The target is a helix-turn-helix transcriptional regulator from Gammaproteobacteria.

Target sequence: MVTAFGKFLRKLRVEQELVLREMAESLGISSAQLSAMELGKRTIQPTLAKKIVDIYGVASVEEVEQLIDVSQPAIKTDLTSGNDKQRETMIMFARAFDELSDEQLKSVQEIIMN

Starting antibody Fv, numbered sequentially along each chain: VH: QVQLQQSGPELVRPGASVKMSCKASGYTITDHAIHWVKQRPGQALEWIGMINPRFRVLTLNQKFRGKATLNVDKSSNTAYMQLSSLTSEDSAVYYCARYKLTLDYWGQGTTLTVSS VL: DIQMTQSPASLSASVGETVTITCRASENIRDILTWYQQKQGKSPQLLVYNADKLEEGVPSRFSGSGSGTQFSLKINSLQPEDFGGYFCQHYYKYPLTFGGGTKLEVK

All structures and effects described here are predictions from a structural model and have not been verified by measurement.

Introducing heavy-chain R54Y+Y99N+L101M decreases the binder's predicted affinity for the target. In the starting design, heavy-chain R54 grazes target Q16, while heavy-chain Y99 hydrogen-bonds to target D54 and heavy-chain L101 packs against it. The candidate cannot be placed reliably, so disruption around that aspartate is only a possible cause, and no single replacement can be blamed. The starting design remains the parent sequence.

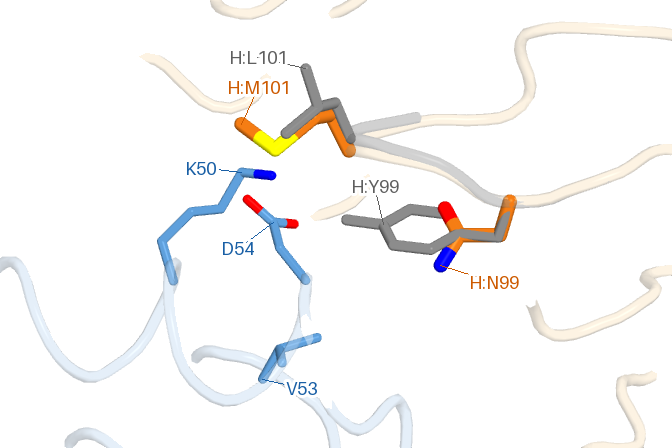
Heavy-chain Y99N+L101M is overlaid on the parent pose, with old side chains in gray, new ones in orange and target K50, V53 and D54 in blue. Here and below, any dashes link polar atoms that lie close in one sampled model; the description keeps to bonds found in a majority of the models.

Carrying light-chain Y92Q, the binder forms a weaker predicted interaction than the parent sequence does. This CDR-L3 tyrosine makes backbone-to-backbone hydrogen bonds with target V61 and E62, packs against both, and also packs against and hydrogen-bonds to target E65. The glutamine candidate has no dependable pose, but its flexible amide is plausibly a poor substitute for the broad ring.

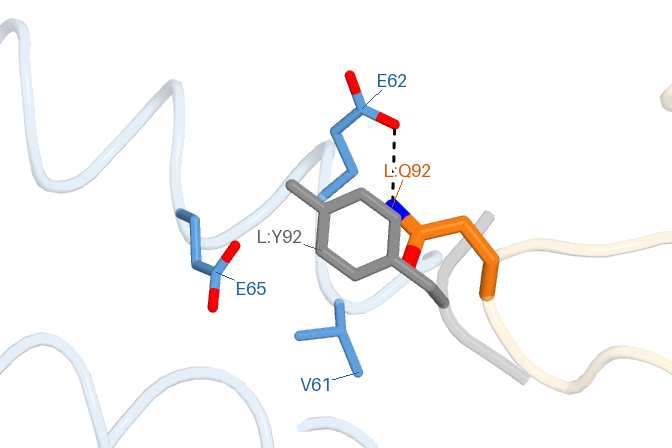
Light-chain Y92Q is shown with target V61, E62 and E65.

When it comes to light-chain Y94R, modelled binding gets worse. The original tyrosine lies against target loop residues A59 and S60. Where the arginine would sit is uncertain, though these small residues may suit a flat ring better than a long, charged side chain.

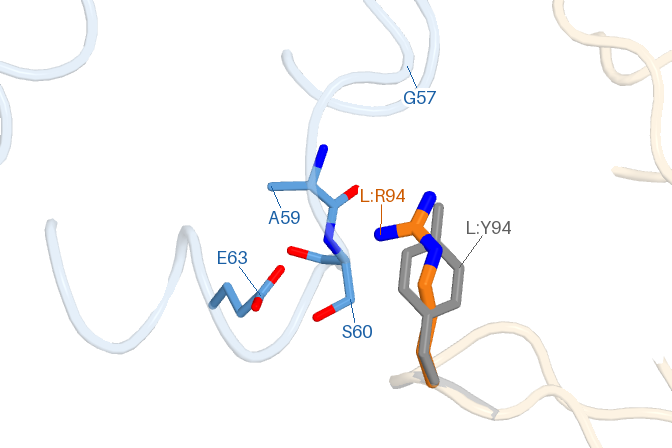
Light-chain Y94R is overlaid on the parent pose beside target G57, A59, S60 and E63.

With heavy-chain V57I, predicted binding goes down. The CDR-H2 valine only brushes target V58, and the candidate's placement is unresolved. So marginal a contact does not explain the loss.

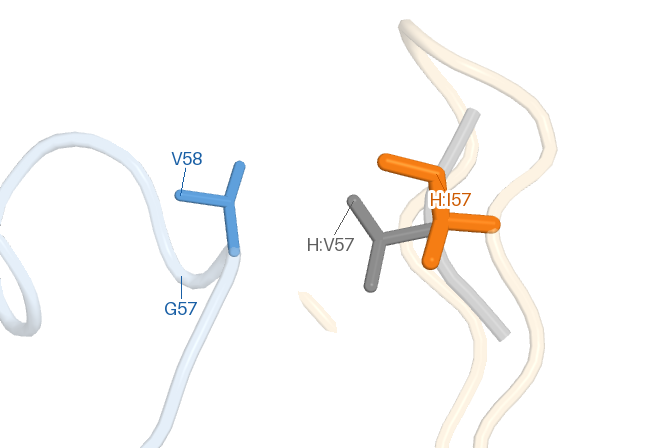
Heavy-chain V57I is overlaid on the parent pose beside target G57 and V58.

Introducing heavy-chain V57E increases computed affinity, and this candidate becomes the parent sequence. The glutamate keeps the faint contact with target V58 and adds an equally faint one with target A59. These hardly account for the gain, although attraction to nearby target K11 may contribute.

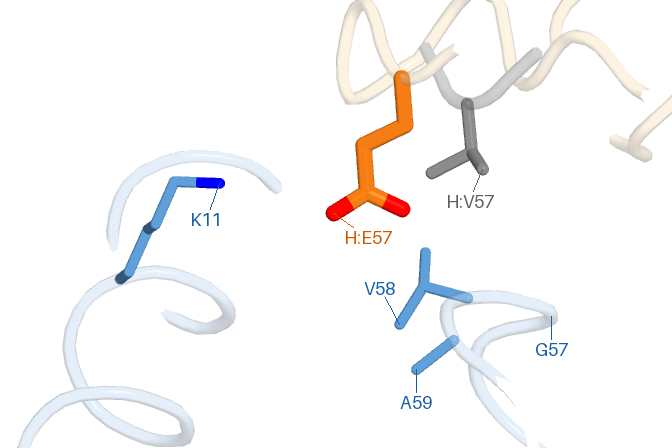
Heavy-chain V57E is shown with target K11, G57, V58 and A59.

Carrying heavy-chain F55I, the binder is predicted to interact more strongly than the parent sequence, and the replacement is retained. The CDR-H2 phenylalanine packs against target L12, E15, Q16 and V58, whereas isoleucine only skims target E15, Q16 and V58. Since direct packing decreases, one inference is that the smaller side chain lets the surrounding interface settle more favorably.

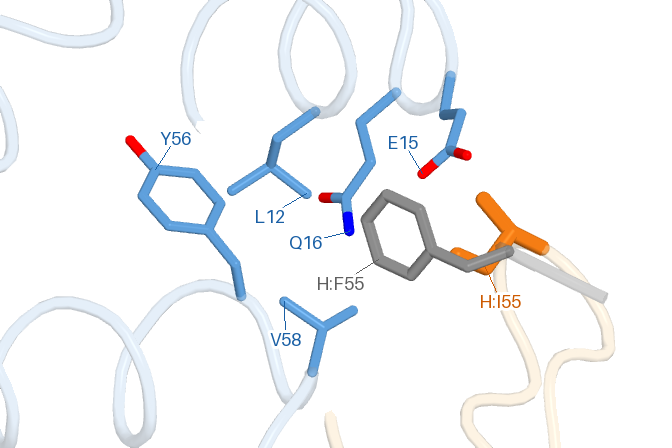
Heavy-chain F55I is shown with target L12, E15, Q16, Y56 and V58.

In the case of light-chain Y92F, predicted binding gets worse. Phenylalanine preserves the backbone hydrogen bonds to target V61 and E62 and the packing against target V61, E62 and E65. It lacks the hydroxyl, however, and the hydrogen bond to target E65 disappears, which is the likely cause of the decline.

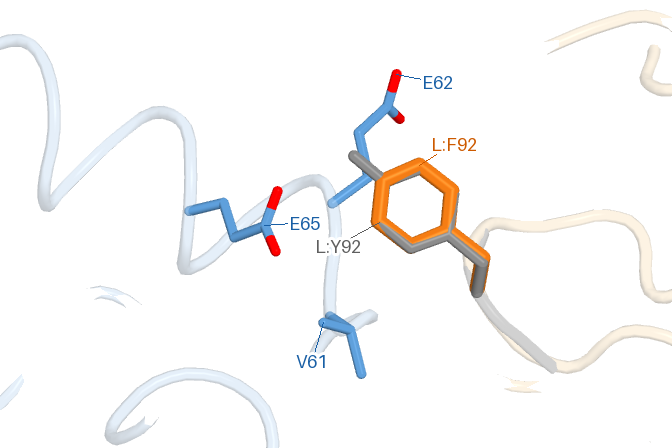
Light-chain Y92F is shown with target V61, E62 and E65.

With heavy-chain L101I, modelled binding stays about the same, and the parent sequence is kept. This CDR-H3 position retains its backbone hydrogen bond to target K50 but stops packing against target D54. Moving the branch point of the nonpolar side chain appears to cost little here.

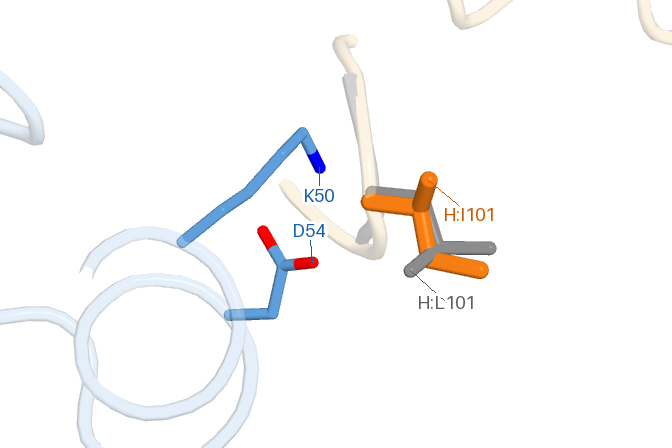
Heavy-chain L101I is shown with target K50 and D54.

Introducing heavy-chain Y99F+L101I together with light-chain Y91S greatly increases predicted affinity, and all three replacements enter the parent sequence. Heavy-chain Y99 hydrogen-bonds to and packs against target D54, whereas the phenylalanine rests on target G57, whose lack of a side chain leaves the backbone accessible to a ring. Heavy-chain I101 packs against target D54, as the leucine does, but without the backbone hydrogen bond to target K50. Light-chain Y91 leans on target K50, while the smaller serine makes no persistent contact.

Neighboring contacts also shift. Light-chain N50 gains a hydrogen bond to target K50, and heavy-chain N52 trades a hydrogen bond to the backbone of target G57 for packing against target V58. Because heavy-chain L101I alone is roughly neutral, the gain probably requires at least one of the other replacements, but their contributions cannot be separated.

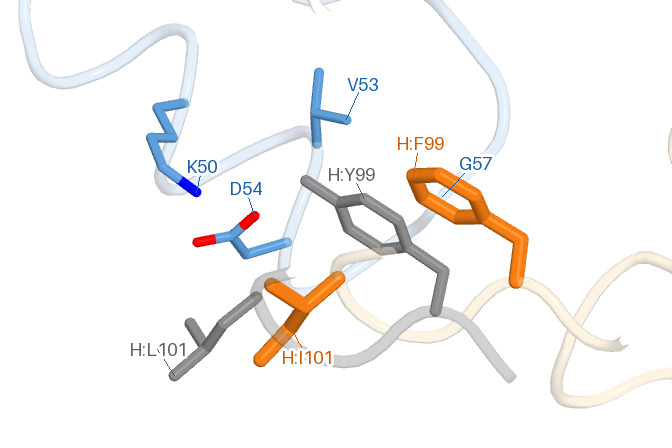
Heavy-chain Y99F+L101I is shown with target K50, V53, D54 and G57.

Carrying heavy-chain E57F+F99H and light-chain R30K, the binder forms a far weaker predicted interaction than the parent sequence does. In the parent, heavy-chain E57 now makes a salt bridge with target K11, heavy-chain F99 covers target G57, and light-chain R30 makes a salt bridge with target E65. The replacements remove the first charge, make the ring more polar and shorten the basic side chain. Any of these could matter, and no trustworthy pose is available to distinguish them.

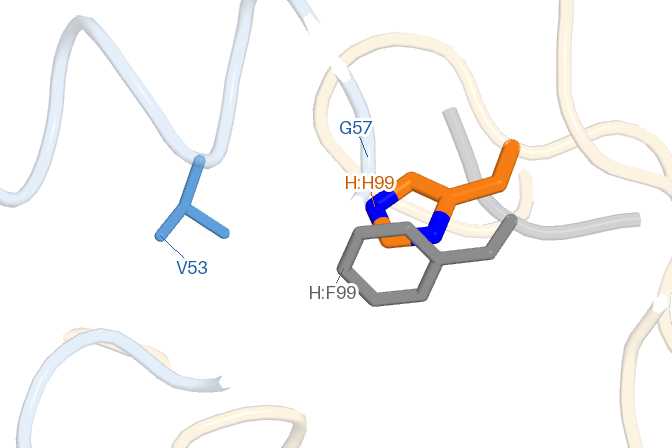
Heavy-chain F99H is shown with target V53 and G57.

As for heavy-chain I101D, computed binding gets much worse. The aspartate regains the backbone hydrogen bond to target K50, but replaces packing against target D54 with a negative charge beside it. Heavy-chain E57 also comes close to the like-charged target E15. Repulsion probably outweighs both the regained bond and a new salt bridge between light-chain K93 and target E62.

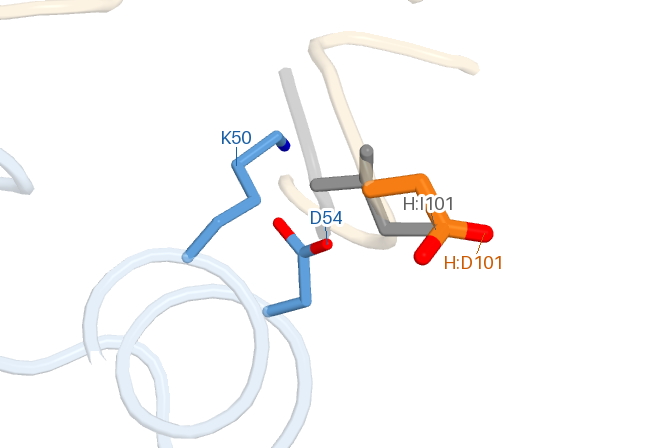
Heavy-chain I101D is shown with target K50 and D54.

With light-chain Y92R, predicted binding goes down sharply. Arginine might seem suited to target E62 and E65, yet no well-defined complex emerges. Charge apparently cannot replace the tyrosine's combination of ring packing against target V61, E62 and E65 and a hydrogen bond to the last of these.

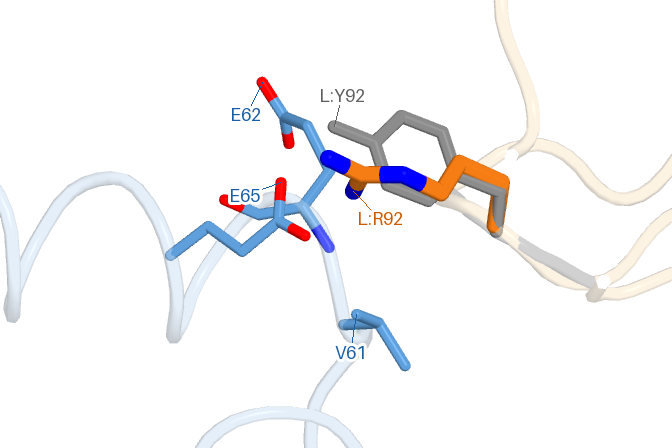
Light-chain Y92R is overlaid on the parent pose beside target V61, E62 and E65.

Introducing light-chain R30N greatly decreases expected affinity. The CDR-L1 arginine forms a salt bridge with target E65, which a short, neutral asparagine cannot reproduce. Loss of that pairing is a reasonable explanation, although the candidate's own contacts are uncertain.

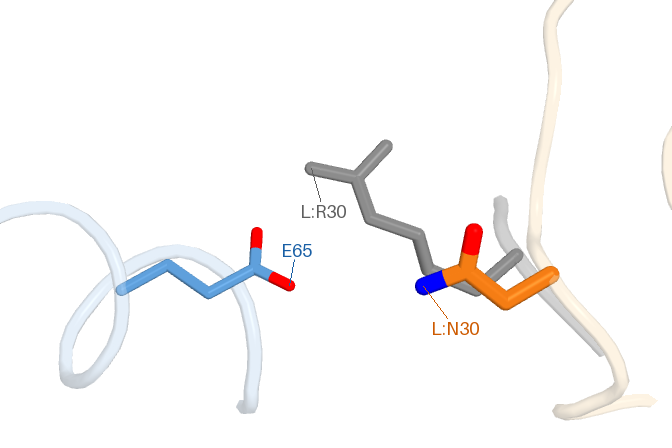
Light-chain R30N is shown with target E65.

Carrying light-chain I32D, the binder has a much weaker modelled interaction than the parent sequence. The isoleucine packs against target K50 and V61. The candidate cannot be positioned with confidence, but a carboxylate probably loses this nonpolar packing and is costly to shield from water, even near a lysine.

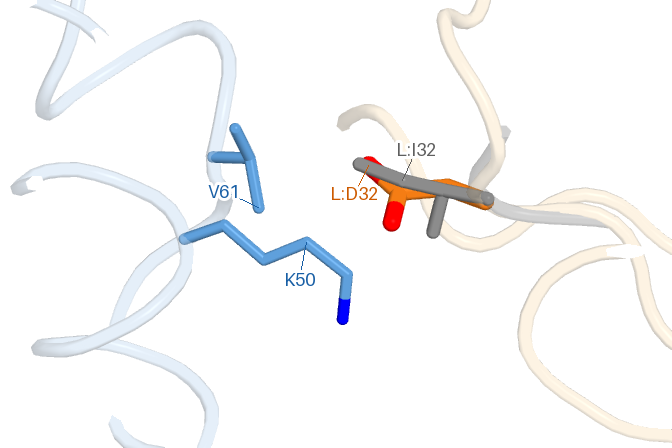
Light-chain I32D is overlaid on the parent pose beside target K50 and V61.

When it comes to heavy-chain I55F, predicted binding gets far worse. Isoleucine packs against target E15, and the restored phenylalanine additionally reaches target L12 and V58. However, heavy-chain N52 loses its packing against target V58, and heavy-chain F99 leaves target G57. Heavy-chain E57 gains a hydrogen bond to the backbone of target A59 but approaches the negatively charged target E63. In keeping with the earlier comparison at this position, the ring seems to gain local contact at the expense of the wider interface.

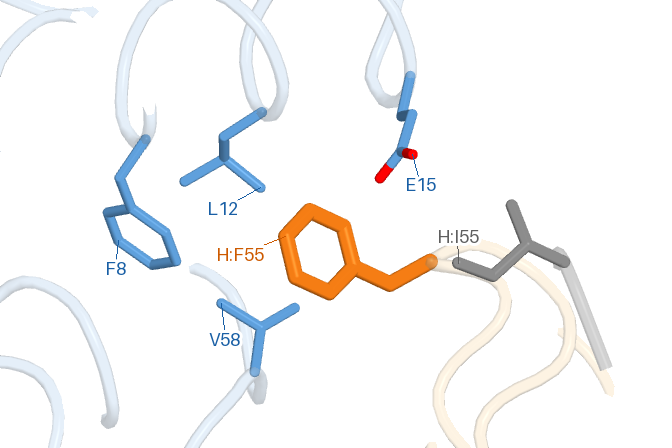
Heavy-chain I55F is shown with target F8, L12, E15 and V58, with the parent binder overlaid on the candidate's pose.

The best design overall carries heavy-chain F55I+V57E+Y99F+L101I and light-chain Y91S. It is predicted to bind far better than the starting design, and its interface is modelled with confidence.

Final sequence: VH: QVQLQQSGPELVRPGASVKMSCKASGYTITDHAIHWVKQRPGQALEWIGMINPRIRELTLNQKFRGKATLNVDKSSNTAYMQLSSLTSEDSAVYYCARFKITLDYWGQGTTLTVSS VL: DIQMTQSPASLSASVGETVTITCRASENIRDILTWYQQKQGKSPQLLVYNADKLEEGVPSRFSGSGSGTQFSLKINSLQPEDFGGYFCQHSYKYPLTFGGGTKLEVK

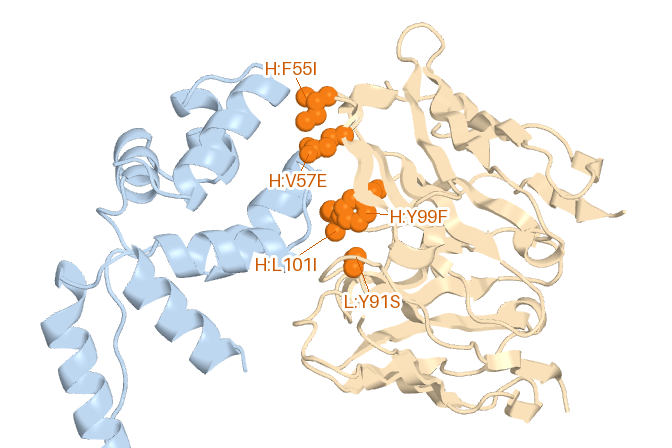
The whole final complex is shown with the target in pale blue, the binder in pale orange and the side chains that differ from the start as orange spheres.

Against this target, the predictions favor a light chain that engages the region around target V61, E62 and E65. Light-chain Y92 supplies backbone hydrogen bonds, a ring and a hydroxyl, and glutamine, phenylalanine and arginine all fare worse there. It is supported by the positive charge of light-chain R30 at target E65, nonpolar light-chain I32 against target K50 and V61, and aromatic light-chain Y94 over target A59 and S60.

On the heavy chain, the predictions favor isoleucine over phenylalanine at position 55 and a glutamate at position 57 within reach of target K11. They also favor nonpolar heavy-chain F99 and I101 against target G57 and D54, respectively, in combination with a small serine at light-chain position 91. They disfavor aspartate at the packing positions heavy-chain 101 and light-chain 32, loss of the polar contacts with target E65, and added bulk that displaces neighboring contacts.